The target was a GyrI-like domain-containing protein from Entomomonas, possibly just one domain of it. Its site combined helices, strands and the surrounding loops, and the starting design was an 84-residue minibinder with three helices. All structures and binding outcomes here were computed; none was measured.

Target sequence: MSFQFTVVELPEIQVAGITVDTDMEKAMIDCPALWHTFAPRICSELADCVEISKTGDSYGISKMIDENRFTYWAAVQITQINTLPADFKTMTIPAGLYVKAQVPNLDMLGEALTAMYMQWPQSQTEYQLDMQGVSLERYEHNWQPNDPLEIFAAVIKQS

Starting binder: MKFTKEDLENEKEFLELLREVQELIKEFERYKDTDKEKAKEIYNRIEEVVEKMNEVIKKSKVLKKAASVYFYAIGRLIDKAKNK

Here is the predicted structure of the unmutated complex.
């Protein structure tokens, strides 16, 4: 299957959620577990403390700490913070250029990521991956594993 | 980004391992409720393939950058297989 890659300009996106610092050996356990902890708390706790965006989009966010470790976020897009429960955090997804792909379902995510990171950079000359940037997954409200999702990687325009 | 010949070989090996683990996850889902012993053997094999993927990732800056999303994807597929 061939994926369609589009470079888009994203605005700043405010999110609230929870995090885990993890590594390559633990991530396949830690990251899904983070979502299992977070998702029920969106309505039961967070919604009373922040204004969740109209679409209710959720984000998986990956940011490298060092060579082998990264911080992973399970988060929902917000438009306002009134208060924040002690174990919740916020961040701003940076405005800028991102390559985006739609992924038809969770089964295709591995192939889509490989194409985005290993194949797309070689298929064009206008952009390169921003190795200092974040990696994003965007999920619609009430997303299920057989639903489509979007993936994003920060890019820099080549001079 | 500029890729070396070694980078392309590492990508190929990683993709083969990724496809193998995805097939194993599907097999795990098939047997998890009908053959507990076979499901355990398949899960052990998944762990072995993931260890090999980690070795390949160490060789590539681009794979390291993407690794959180790769292993998150694998973890979500395993979670889906266990709960659906």
């Amino acid at each position: 299957m061939s994926f369609q890659f589009t470079v888009v300009e994203l605005p700043e996106i405010q999110v609230a959620g929870i995090t885990v610092d993890t590594d390559m050996e633990k991530a396949m356990i830690d990251c899904p577990a983070l979502w299992h902890t977070f998702a029920p708390r969106i309505c039961s706790e967070l919604a009373d403390c922040v204004e969740i965006s109209k679409t209710g989009d959720s984000y998986g966010i990956s940011k490298m700490i060092d060579e082998n470790r990264f911080t992973y976020w399970a988060a929902v897009q917000i438009t306002q913070i009134n208060t924040l429960p002690a174990d919740f955090k916020t961040m701003t997804i940076p405005a800028g250029l991102y390559v985006k792909a739609q992924v038809p379902n969770l089964d295709m995510l591995g192939e889509a990521l490989t194409a985005m990171y290993m194949q797309w950079p070689q298929s064009q000359t206008e952009y390169q991956l921003d190795m200092q940037g974040v990696s994003l997954e965007r999920y619609e409200h009430n997303w299920q594993p057989n639903d489509p999702l979007e993936i994003f990687a920060a890019v820099i325009k080549q001079s | 980004m500029k890729f070396t010949k070694e980078d392309l070989e590492n990508e190929k090996e990683f993709l083969e391992l990724l496809r193998e683990v995805q097939e194993l996850i599907k097999e795990f889902e098939r047997y998890k409720d009908t053959d507990k012993e076979k499901a355990k053997e398949i899960y052990n094999r998944i762990e072995e393939v993931v260890e090999k993927m980690n070795e390949v990732i160490k060789k590539s800056k681009v794979l390291k950058k993407a690794a959180s999303v790769y292993f998150y994807a694998i973890g979500r597929l395993i979670d889906k297989a266990k709960n659906k």

Each variant was built on the reference, the best design up to that point, and compared with it. Replacements were dropped unless described as kept.

## Variant 1: I74V, R76K

In the binder's third helix, I74 lay against target M28, and R76 against target P32 and L106. Our model estimated that I74V with R76K diminished binding. No reliable pose emerged. Both replacements preserved chemical character but reduced reach, which may have loosened the packing; their effects could not be separated.

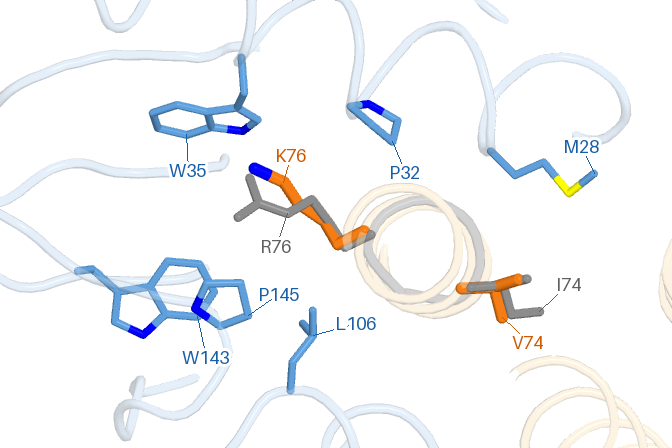
Binder R76K and I74V, laid onto the earlier pose near target M28, P32 and L106, with old side chains gray, new ones orange and target residues blue. Here and below, any dashes link polar atoms that lie close in one sampled model; a bond that most other predictions lack is treated as absent in the text.

## Variant 2: Y70Q, F71L

On the same helix, Y70 rested on target L113 and T114, and F71 on target M24, A27 and M28. With Y70Q and F71L, the binder was expected to bind less tightly. Its placement became uncertain. Removing two rings at once plausibly left too little nonpolar surface covered.

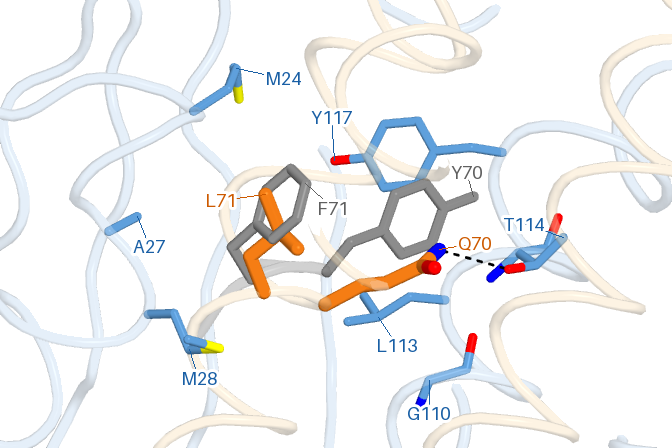
Binder Y70Q and F71L among target M24, M28, L113 and T114.

## Variant 3: V62T, K64E

Early in the third helix, V62 touched target Y117 and M118, while K64 formed a salt bridge with target E67. For V62T with K64E, the prediction was that binding worsened. The complex could not be modelled confidently. A hydroxyl in a nonpolar contact or an acid facing another acid could each have been responsible.

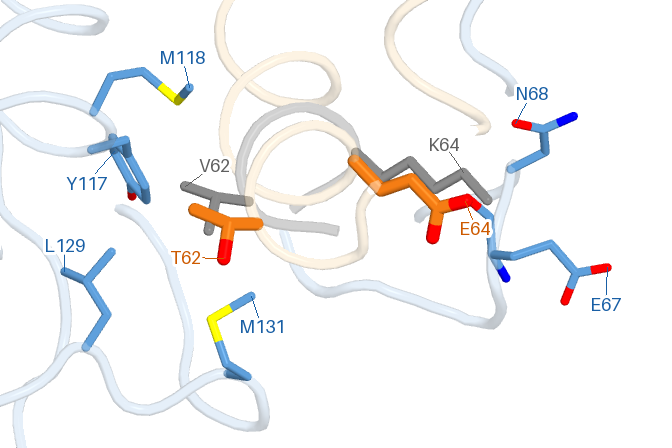
Binder K64E and V62T near target E67, Y117 and M118.

## Variant 4: N54Y, S68F, G75Y, K84W

Second-helix N54 contacted target M24. In the third helix, S68 hydrogen-bonded to target S62 and touched target F70, and G75 grazed target M28 and P32; terminal K84 had no steady partner. With N54Y, S68F, G75Y and K84W, predicted binding came out weaker than for the reference. No dependable pose was found, perhaps because rings crowded the places that small residues had occupied.

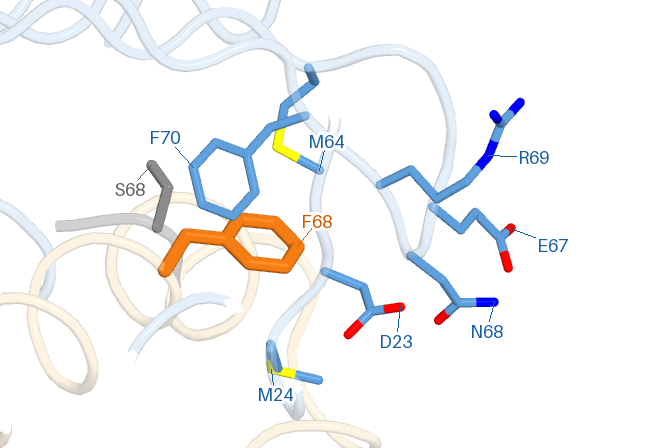
Binder S68F beside target M24, M64 and F70.

## Variant 5: K64A

K64A alone removed the binder lysine that paired with target E67. Our model estimated that it diminished binding. The pose was again unresolved, suggesting that this charge pair helped to position the starting design.

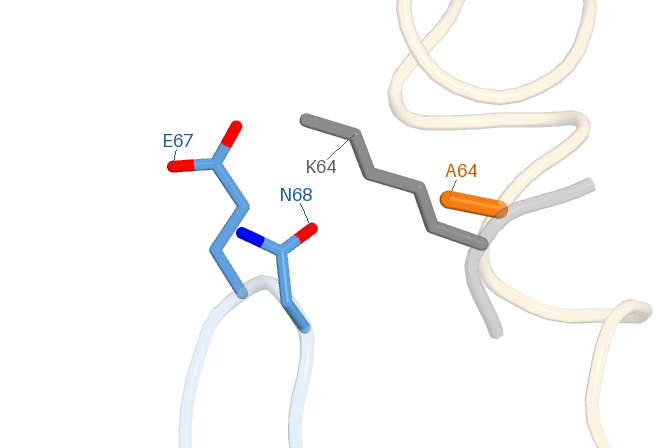
Binder K64A, laid onto the earlier pose, near target E67 and N68.

## Variant 6: M1S, F71M

The binder's terminal M1 touched target M131, and F71 covered target M24, A27 and M28. With M1S and F71M, the binder was expected to bind far more tightly, and both were kept. S1 made a backbone hydrogen bond to target Q122, while M71 lay on target A27 and M28. Flexible methionine may have fitted this patch better than a rigid ring, but neither replacement was tested alone.

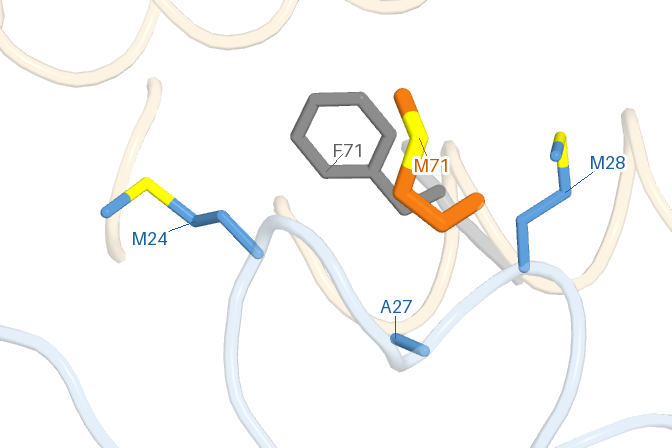
Binder F71M against target M24, A27 and M28.

## Variant 7: R19K, N54K

First-helix R19 formed a salt bridge with target E111, and N54 lay against target M24, hydrogen-bonding to its backbone. For R19K with N54K, the forecast was that binding worsened. The pose shifted, K19 lost steady contact, and K54 paired with target E25, which also ended up near binder E51. The new bridge apparently did not offset two lost polar interactions and that repulsion.

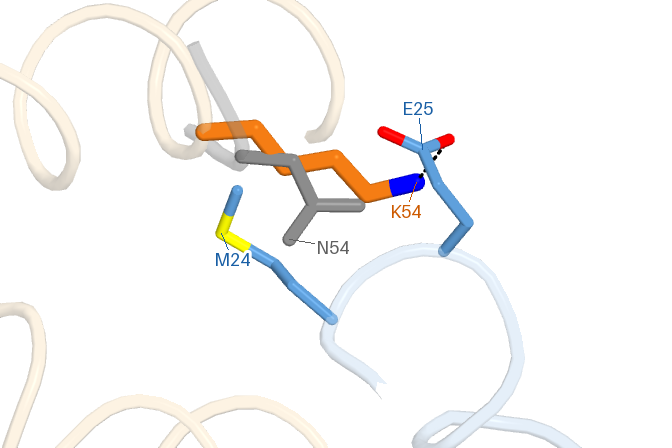
Binder N54K beside target M24 and E25.

## Variant 8: V69S

V69, in the third helix, sat against target L113 and E137. With V69S, modelled binding came out far stronger than for the reference, and the replacement was kept. S69 retained only the L113 contact. As the pose shifted, binder K65 gained a hydrogen bond to the target's D130 backbone, and binder K64 recovered its bridge to target E67, which the reference had lacked. A smaller, polar residue near the acidic E137 probably let the helix settle better.

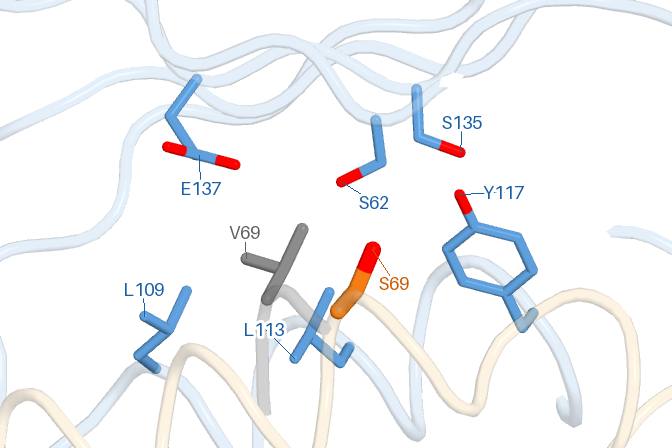
Binder V69S among target S62, L113 and E137.

## Variant 9: E11A, E47A, K61A, K84M

First-helix E11 touched target M118. Binder E47 and K61 only brushed target M28 and M131, respectively, and K84 was free. Our model estimated that E11A, E47A, K61A and K84M together greatly diminished binding. A11 still touched M118, and M84 grazed target P145, but hydrogen bonds from binder S1 to target Q122 and binder K80 to target N146 disappeared. These modest changes did not readily explain so large a decline.

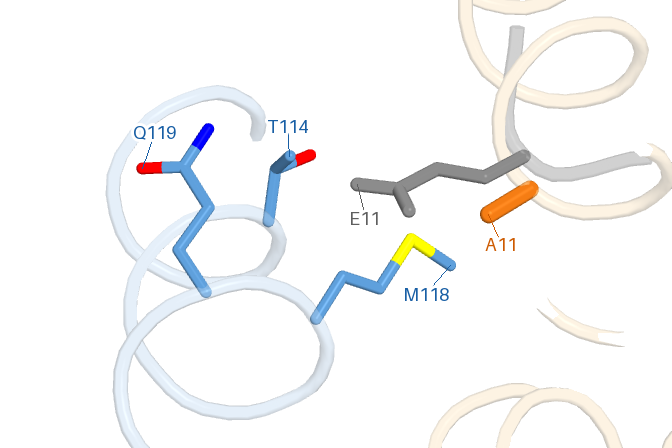
Binder E11A near target T114, M118 and Q119.

## Variant 10: V62L, L77M

Toward opposite ends of the third helix, V62 contacted target Y117, and L77 contacted target L106 and D107. With V62L and L77M, the binder was expected to bind far less tightly. Both new residues made only glancing contact, and binder V50 left target M28. Side-chain shape seemed to matter beyond hydrophobicity at one or both positions.

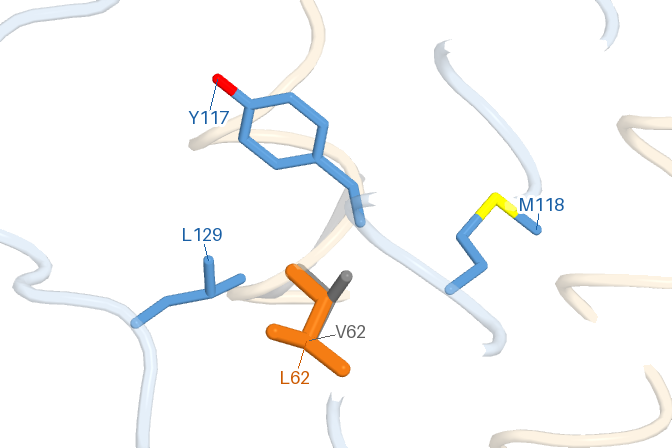
Binder V62L near target Y117, M118 and L129.

## Variant 11: Q22K

First-helix Q22 lightly touched target D107 and G110. For Q22K, the prediction was that binding worsened sharply. The binder adopted a different pose, with K22 against target M24 and salt-bridged to target E25, across the site. The added charge may have favored this alternative at the expense of the established interface.

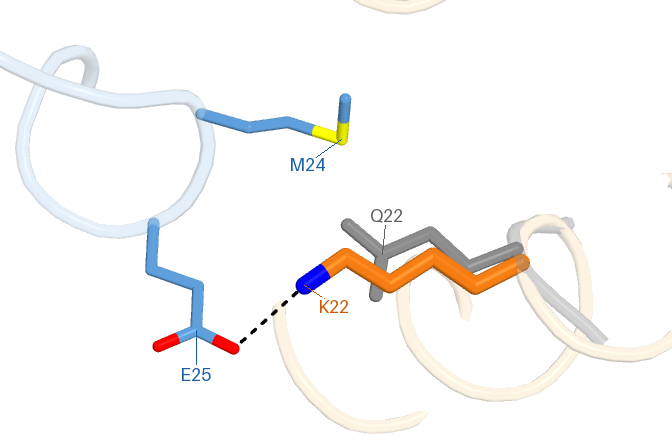
Binder Q22K near target M24 and E25, with the old binder laid onto the new pose.

## Variant 12: S68A

Binder S68 now lay against target M24 and F70, without its original hydrogen bond. With S68A, computed binding came out about equal to the reference, which stayed in place. A68 retained the F70 contact, while binder S1 lost its bond to target Q122. Neither that bond nor the serine hydroxyl appeared essential.

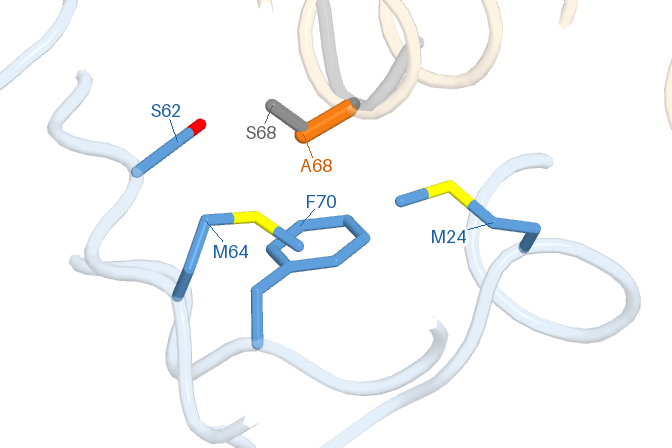
Binder S68A among target M24, S62 and F70.

## Variant 13: M71N, G75F, L77K, K80R

Along the third helix, M71 touched target M24, G75 skimmed target M28 and P32, and L77 met target L106 and D107. Binder K80 engaged target D107, P145 and N146. Our model estimated that M71N, G75F, L77K and K80R greatly diminished binding. In a different pose, N71 reached target L113 and T114, F75 target Y117, K77 target M24, and R80 target E67. Making two nonpolar contacts polar while adding bulk probably disrupted the original fit.

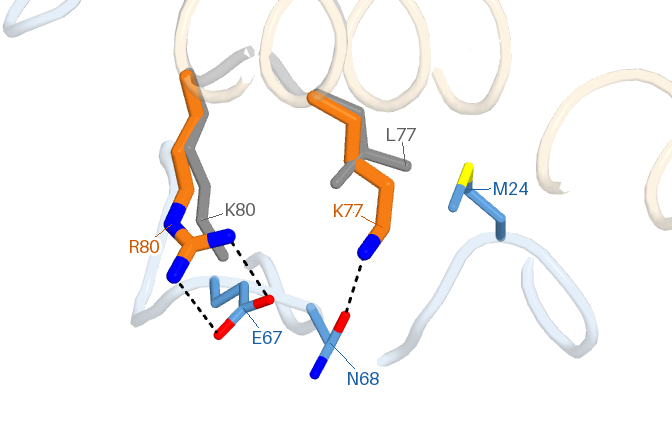
Binder K80R and L77K near target M24, E67 and N68, with the old binder laid onto the new pose.

## Variant 14: E11Q, S68A, Y72L, K84E

Binder E11 touched target M118, S68 touched target M24 and F70, and K84 was unengaged. The binder's Y72 lay among target C31, Y72 and L109 and hydrogen-bonded to target E137 and Y139. With E11Q, S68A, Y72L and K84E, the binder was expected to bind more tightly, and all four were kept.

Q11 stayed on M118, A68 stayed on F70, and E84 brushed target N146. L72 touched target Y72 and E137, while binder R76 left target P32 for W35 and Y139, hydrogen-bonding to the latter. The smaller leucine may have made room for arginine, although only S68A had been tested separately, with little effect.

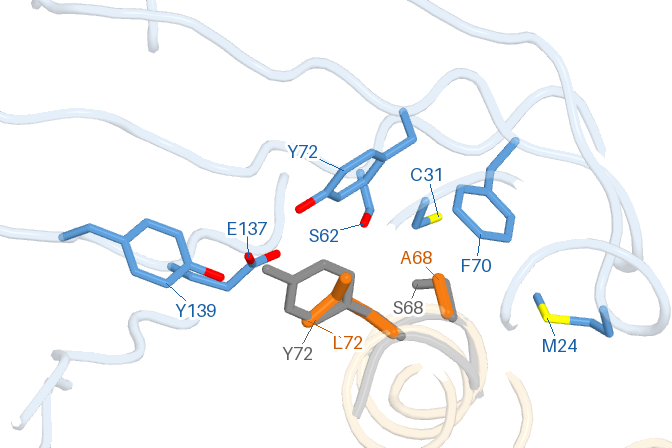
Binder Y72L and S68A near target F70, Y72, E137 and Y139.

## Variant 15: K65Q, R76Y

Third-helix K65 lay on target Y117 and M131 and hydrogen-bonded to the backbone of target D130 and G133. Binder R76 contacted target W35, L106, Y139 and W143. For K65Q with R76Y, the forecast was that binding worsened markedly. Q65 lost the G133 bond, and Y76 lost W143 despite hydrogen-bonding to target W35, Y72 and Y139. Binder K64, L77 and K80 also lost packing. Long, positively charged side chains likely suited the backbone carbonyls, the aromatic cluster, or both.

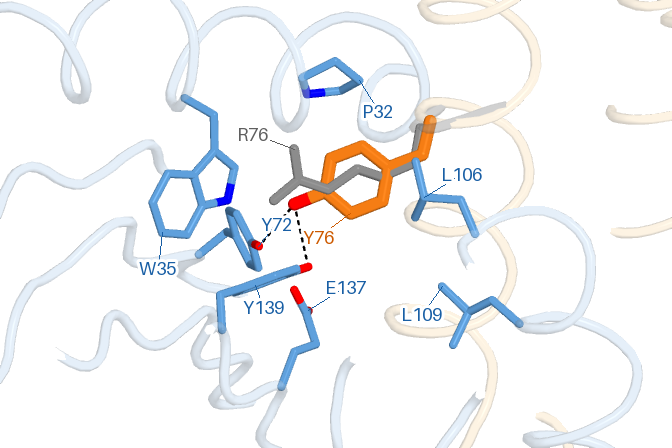
Binder R76Y among target W35, Y72, L106 and Y139.

## Variant 16: G75F

Binder G75 made only faint contact with target M28 and P32. With G75F alone, predicted binding came out far weaker than for the reference. F75 packed against both, and binder L18, Q22 and I57 gained contacts. However, binder F14 and L15 left target M118, and the K64 salt bridge broke. The ring may have acted as a wedge, consistent with the earlier variants carrying an aromatic residue here.

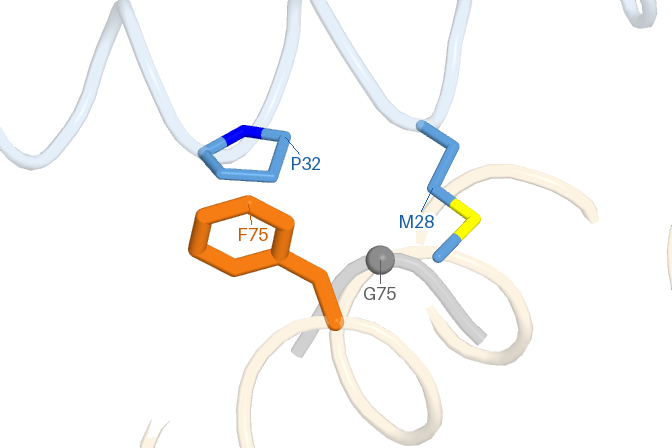
Binder G75F against target M28 and P32.

## What the predictions favored

The best design was variant 14, carrying M1S, E11Q, S68A, V69S, F71M, Y72L and K84E. It had a confidently modelled interface and far stronger predicted binding than the start.

Final binder: SKFTKEDLENQKEFLELLREVQELIKEFERYKDTDKEKAKEIYNRIEEVVEKMNEVIKKSKVLKKAAASYMLAIGRLIDKAKNE

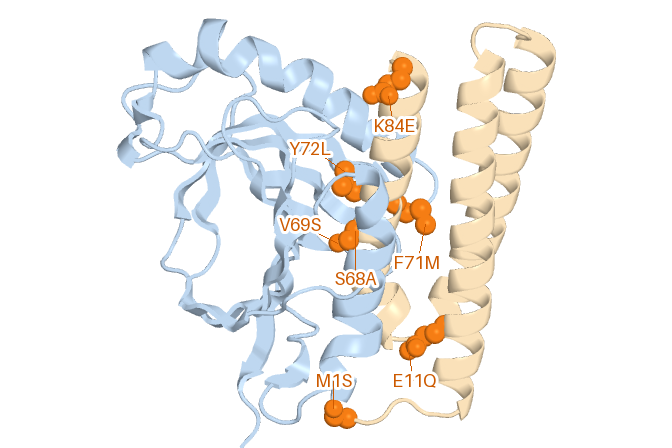
The final complex, with the target pale blue, the binder pale orange and side chains that differ from the start as orange spheres.

The predictions favored an interface carried by the binder's third helix, with nonpolar packing on either side. Binder M71, I74 and I78 covered target M24 and M28, while V62, Y70 and L77 met target Y117, L113 and L106, respectively. Binder F3, F14 and L15 gathered around target M118.

Compact residues were favored between those patches: serine or alanine at binder position 68, serine at 69, glycine at 75 and, less certainly, leucine at 72. The best design also retained long positive side chains, with K64 at target E67, K65 at the D130–G133 backbone, R76 among the aromatic rings and K80 at target D107.

The predictions argued against an aromatic residue at binder position 75, lysine at 22 and removing the lysine at 64. Combinations that altered R76 or made the nonpolar contacts polar at 62, 71 or 77 also fared poorly. New contacts did not help when they came at the cost of the third helix's fit.